User: The target is a B30.2/SPRY domain-containing protein from Clupeocephala, possibly just one domain of it, and the design is a 63-residue minibinder.

Target sequence: MFLSTVDVTLDPDTAHPQLILSEDRKEVRCGDIWQHLPYNPTRFDTCVSVLGKEGFSSGRFYYEVQVKGKTSWTIGVVRESINRKGKIIVSPENGYRTLWLRNGEYKALSGPSVTLSPREKPQKVGVFVDYEEGQVSFYNVEAKSHIYSFTGYTFHKKLYPYFGPCLIDGGKNSAPLIITPVDH

Starting binder: MRRIVKDEVVRVKDDAEYEEALRRAKAALEEAYRKYGPRAVRLGIAQEPDGDSVIFRFRVVVE

Structure prediction before any mutation:
């Protein structure tokens, strides 16, 4: 049980123009329509991604993301200084520590990626960060099981939660990523 | 009324394929400029990871 009381919300200033965020900034999905949004150096201009509002530079934090109904997604944490414009390569070298799903295949995007075989399909993924230990870990919340850990890093910059709901794939992937409360 | 006149998805494995996808997107935009006028036309690009590769989608929209 993780005891961090981090209230993660989405930062619309970072959101790719096709992303639709709920009013409470807890839900994100990819829409069909590219919105006309003001230029912003922190906004992903081509990668269909959005960051959490709060960045972290110390301690331990934990949040949970409902992925139920989705066929594709990418979630995890990124360093503040990642490239936001043009071609994006999602890897630890480029500041990403993420878990990835596409059409039944799970990977840790560890550059090169590592194929994962969780015994049970996650409906809700827990993301744990220990900044001082250089650890980012992923859990299947309902199965109470570990999925994957990125370890052995030394973090120097703020880390932000990262959400890639992926394209809607003709409607098959239209369900949102949802940041859900953690038990108190 | 907004109309999508081009909507393509390409899997891209390296920098050369990325530049080709981008060139195709720009060419589609230029074609739409000639047909509909540049003030009415927009290019939207969306990309996402596909394992170690990238899914690259572009749309040309006439407003």

What does the site look like?

Expert: It is mostly loops, including the target's Asp32 to Trp34, Thr46 to Val48, Gly86 to Val90, Pro112, Ser113 and Leu167, with Trp100 and Arg102 on a strand. The binder lays its second strand across them. All structures here are computed, and every effect on binding is a prediction rather than a measurement.

User: Give a verdict on changing the binder's glutamate 48 to leucine: tighter, looser or the same?

Expert: Predicted to be the same. This second-strand residue loses its salt bridge to the target's Arg102 and its hydrogen bond to the Leu167 backbone. Leucine still lies against Cys166 and Leu167, which may compensate.

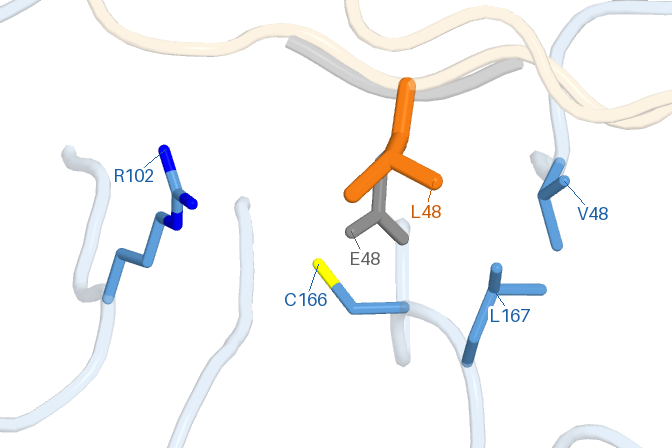
Glutamate 48 to leucine near the target's Arg102, Cys166 and Leu167, with the old side chain gray, the new one orange and target residues blue. Only one of the repeated predictions is pictured each time, with dashes for its possible hydrogen bonds; the text follows the consensus of the predictions, so the two can differ.

User: What's valine 54 to isoleucine likely to do to binding?

Expert: Likely enhance it, so this candidate becomes the current lead. On the third strand, valine only grazes the target's Ile88, while the longer isoleucine reaches Lys87 and Ile89. The added nonpolar contact seems to outweigh the binder's Gln47 losing its hydrogen bonds to Thr46 and Gly86.

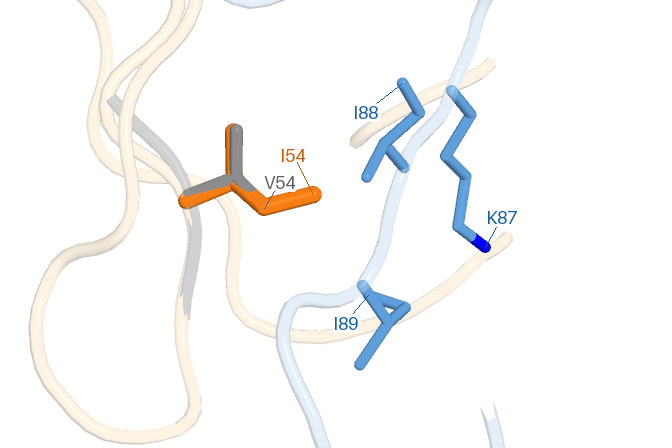
Valine 54 to isoleucine beside the target's Lys87, Ile88 and Ile89.

User: Explain what tyrosine 18 to tryptophan does.

Expert: It enhances predicted binding and joins the current lead. From the first helix, tyrosine rests on the target's Lys87, and the broader tryptophan covers Gly86 too. The binder's Gln47 also regains those hydrogen bonds, so the ring may help settle this loop.

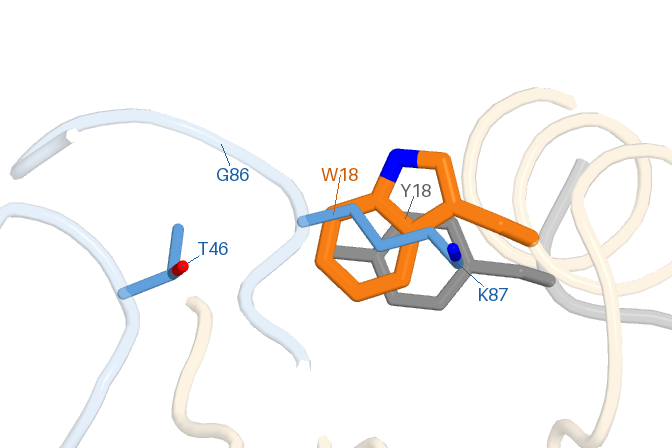
Tyrosine 18 to tryptophan with the target's Thr46, Gly86 and Lys87.

User: Tighter, looser or the same for glutamine 47 to glutamate?

Expert: Far looser, by prediction. On the second strand, glutamine hydrogen-bonds to the target's Thr46 and the backbone of Gly86 and Ile88. Glutamate is similar in shape but charged and unable to donate such bonds, a plausible cause. This candidate has no reliably modelled placement, so its contacts are unknown.

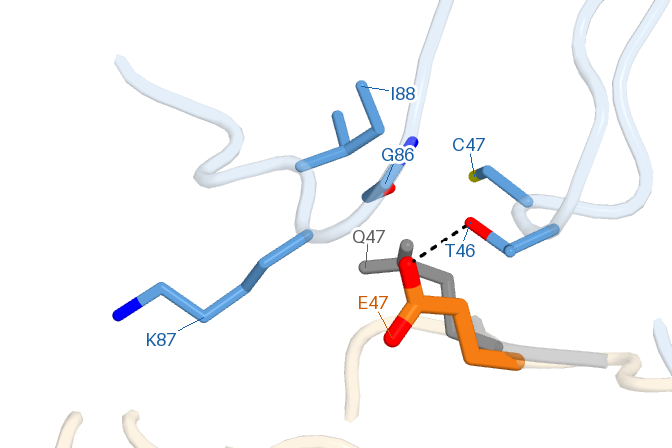
Glutamine 47 to glutamate among the target's Thr46, Gly86, Lys87 and Ile88.

User: What is glycine 44 to methionine likely to do?

Expert: Likely nothing. Glycine, on the second strand, hardly meets the target's Trp34. Methionine leans on that ring, but the contact brings no evident gain, and glycine stays.

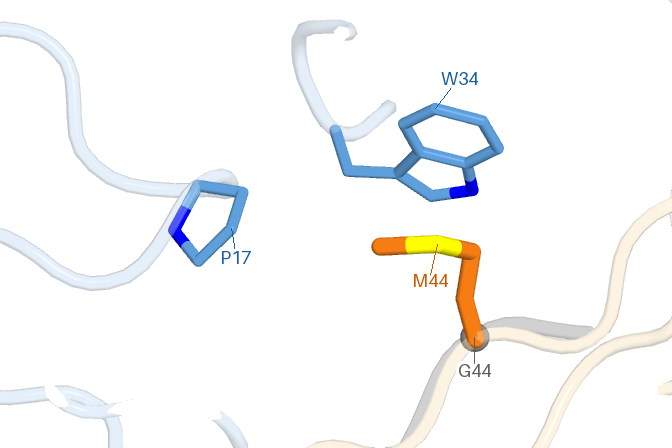
Glycine 44 to methionine near the target's Pro17 and Trp34.

User: How does alanine 46 to isoleucine affect binding?

Expert: It impairs it in the prediction. This second-strand alanine lightly brushes the target's His16, Gln18, Thr46, Val48 and Leu167. Isoleucine presses on Gln18, Val48 and Leu167, and its branched bulk may crowd a space that suits a methyl group.

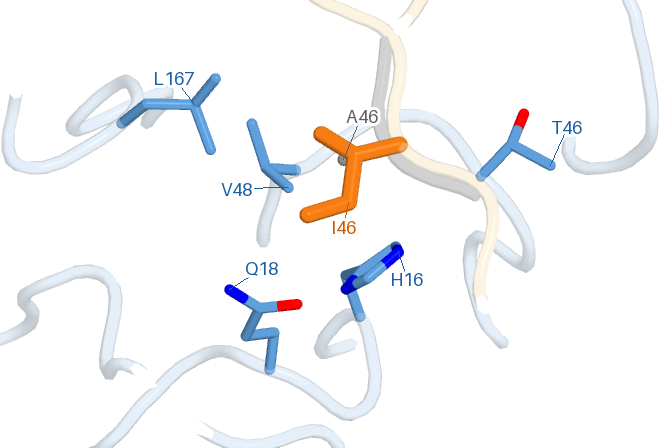
Alanine 46 to isoleucine amid the target's Gln18, Val48 and Leu167.

User: Your verdict on arginine 2 to lysine?

Expert: About the same, as modelled. In the binder's opening loop, either long, positive side chain rests against the target's Ile33. A hydrogen bond appears between the binder's Glu63 and the target's His36, without clear benefit.

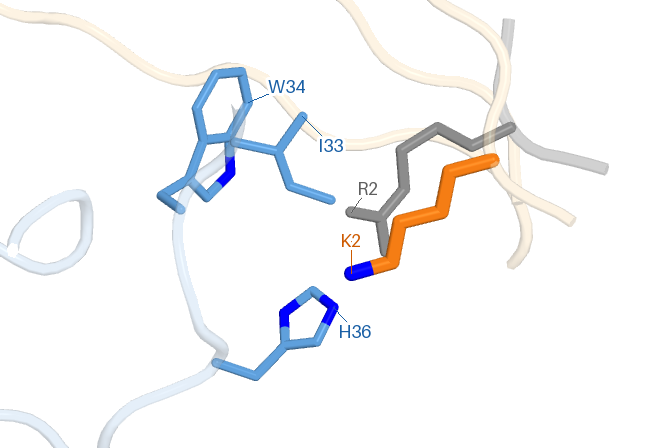
Arginine 2 to lysine near the target's Ile33, Trp34 and His36.

User: What would valine 61 to tryptophan likely do?

Expert: Likely enhance binding, and the current lead takes it on. Both residues contact the target's Trp34 from the third strand, but tryptophan presumably offers that ring more surface. The binder's Arg59 also picks up a salt bridge to Asp32.

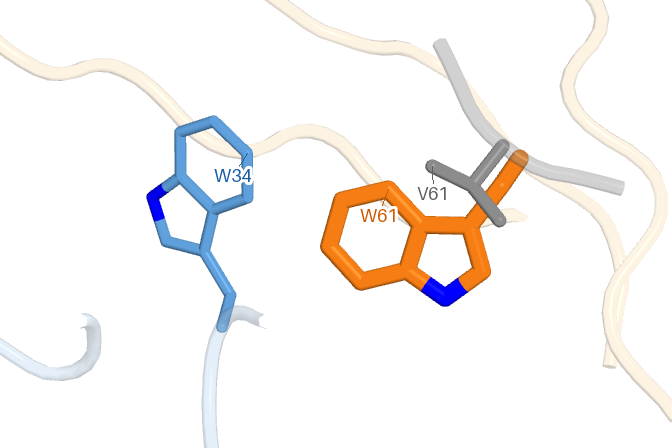
Valine 61 to tryptophan beside the target's Trp34.

User: Explain the effect of glutamine 47 to leucine.

Expert: It greatly impairs predicted binding. Leucine keeps the main-chain pairing with the target's Thr46 and Val48, but cannot make glutamine's side-chain hydrogen bonds. The binder's Pro49 also leaves the target's Trp100 and Leu109. Nonpolar bulk is apparently no substitute for the amide.

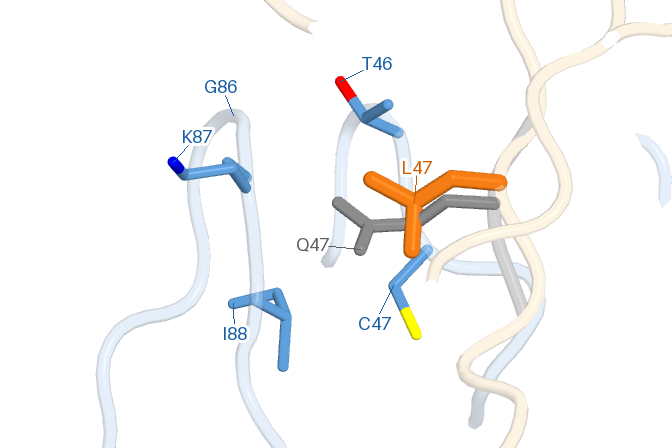
Glutamine 47 to leucine among the target's Thr46, Cys47, Gly86 and Ile88.

User: And glutamine 47 to aspartate: tighter, looser or the same?

Expert: Looser, in the model. The main-chain pairing survives, but the short, charged side chain touches only the target's Thr46 and loses the bonds to Gly86 and Ile88. All three replacements suggest that this spot needs glutamine's hydrogen-bond donor, though the contacts don't explain why aspartate costs least.

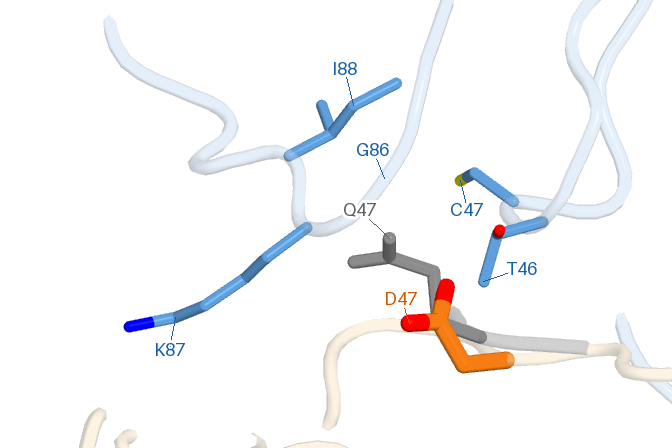
Glutamine 47 to aspartate with the target's Thr46, Gly86 and Ile88.

User: What's the likely effect of arginine 2 to methionine?

Expert: Likely none. In the current lead, arginine only skims the target's Ile33 and Trp34, so little is lost when methionine makes no lasting contact.

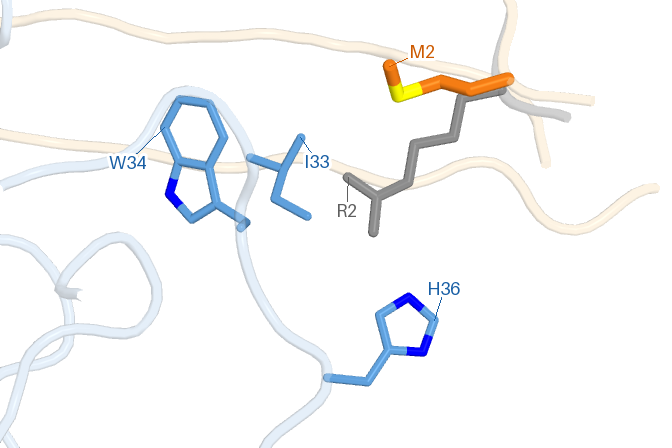
Arginine 2 to methionine near the target's Ile33 and Trp34.

User: What does aspartate 52 to leucine do?

Expert: It is predicted to impair binding. From the loop between the second and third strands, aspartate sits against the target's Pro112 and Ser113, hydrogen-bonding to the serine's side chain and backbone. Leucine merely grazes Gly111, so the lost polar anchor probably accounts for the drop.

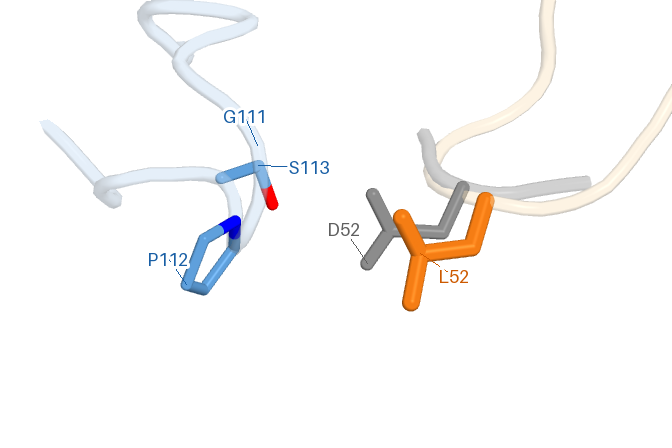
Aspartate 52 to leucine by the target's Gly111, Pro112 and Ser113.

User: What's the verdict on aspartate 50 to tyrosine?

Expert: The same, by prediction. This second-strand aspartate forms a salt bridge with the target's Arg102. Tyrosine gives that up but stays against the arginine, and an aromatic ring beside a positive group may be a fair trade.

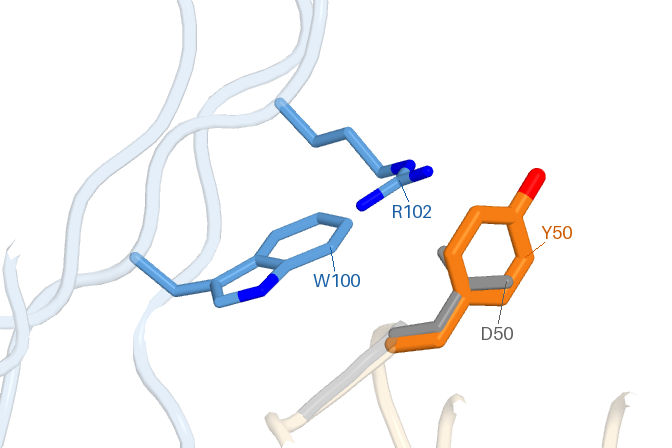
Aspartate 50 to tyrosine near the target's Trp100 and Arg102.

User: Is aspartate 15 to glutamate likely to alter binding?

Expert: Likely not. Either acid reaches from the first helix to form a salt bridge with the target's Lys87, whose flexibility probably absorbs the difference in length.

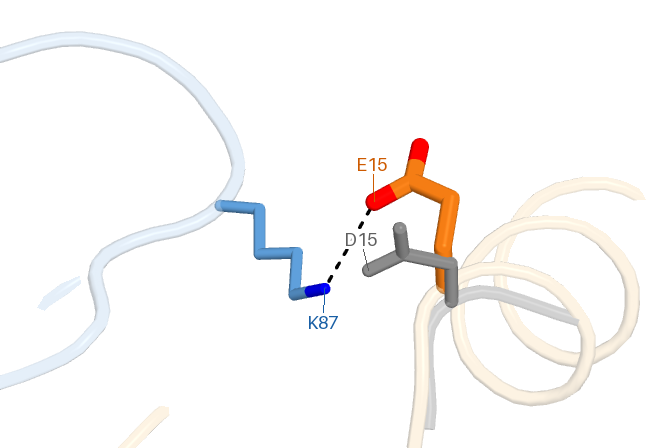
Aspartate 15 to glutamate opposite the target's Lys87.

User: Explain what arginine 2 to phenylalanine does.

Expert: It leaves predicted binding unchanged. Arginine's faint contact with the target's Ile33 and Trp34 goes, and the ring finds no stable partner on the target.

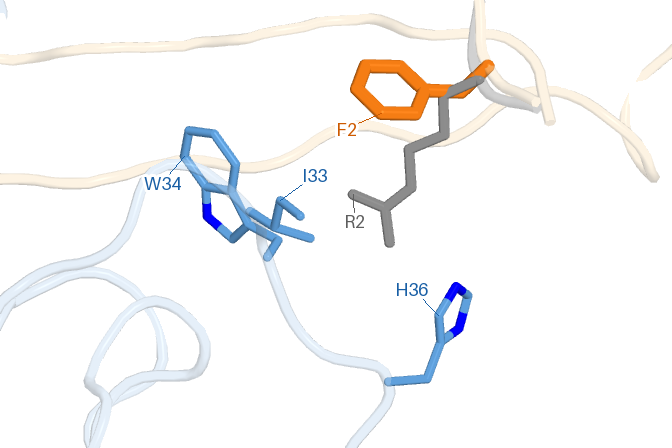
Arginine 2 to phenylalanine near the target's Ile33 and Trp34.

User: Tighter, looser or the same with arginine 59 to glycine?

Expert: The same, as computed. This third-strand arginine has a salt bridge and a backbone hydrogen bond to the target's Asp32, and lies against Trp34. Glycine keeps only a faint touch on Trp34. The binder's Asp7 and Ala46 now meet that tryptophan, which may offset the loss.

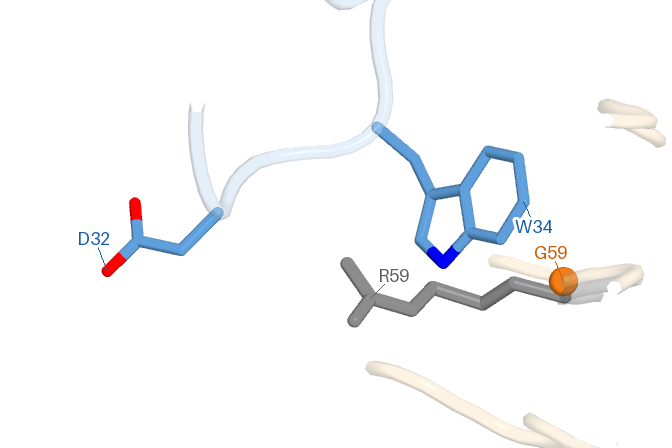
Arginine 59 to glycine with the target's Asp32 and Trp34.

User: What's arginine 2 to glutamine likely to do?

Expert: Likely nothing. Glutamine settles against the target's Ile33, which arginine only brushes, but this position seems too peripheral for that to matter.

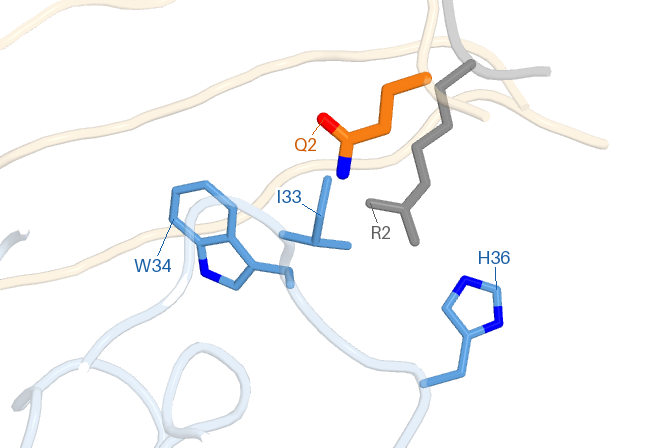
Arginine 2 to glutamine near the target's Ile33, Trp34 and His36.

User: How does tryptophan 61 to glutamine affect binding?

Expert: It impairs modelled binding. Tryptophan lies against the target's Trp34, whereas the smaller, polar glutamine scarcely reaches it or Ile33. The binder's Ile45 and Arg59 lose their contacts with Trp34 too. Alongside the valine result, this suggests that a broad ring suits the position.

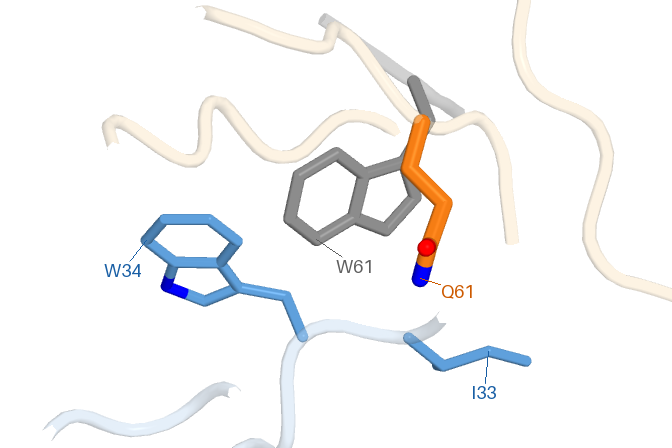
Tryptophan 61 to glutamine beside the target's Ile33 and Trp34.

User: Which design is best overall?

Expert: The one carrying valine 54 to isoleucine, tyrosine 18 to tryptophan and valine 61 to tryptophan. It is predicted to bind far better than the starting design, with a confidently modelled interface.

Final binder: MRRIVKDEVVRVKDDAEWEEALRRAKAALEEAYRKYGPRAVRLGIAQEPDGDSIIFRFRVWVE

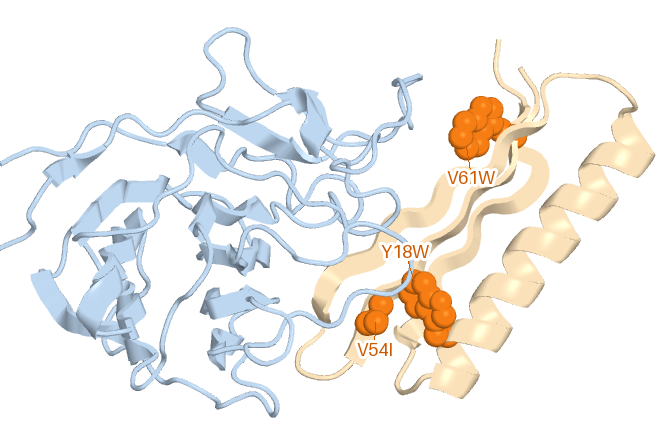
The whole final complex, with the target pale blue, the binder pale orange and side chains that differ from the start as orange spheres.

User: So what does this target want from a binder?

Expert: The predictions favor a strand paired with the target's Thr46 and Val48, with glutamine at binder position 47 bonding to the backbone of Gly86 and Ile88. They also favor aspartate at 52 for the target's Ser113. Around these anchors, larger hydrophobic side chains do well: tryptophan at 18 over the target's Gly86 and Lys87, isoleucine at 54 against Lys87 and Ile89, and tryptophan at 61 on Trp34.

Binder position 2 tolerates every replacement tried, 15 accepts either acid, and methionine at 44 adds no clear benefit. The salt bridges from 48, 50 and 59 each appear dispensable when removed singly. The predictions argue against an acid or leucine at 47, branched bulk in place of alanine at 46, leucine at 52, and a smaller polar residue such as glutamine at 61.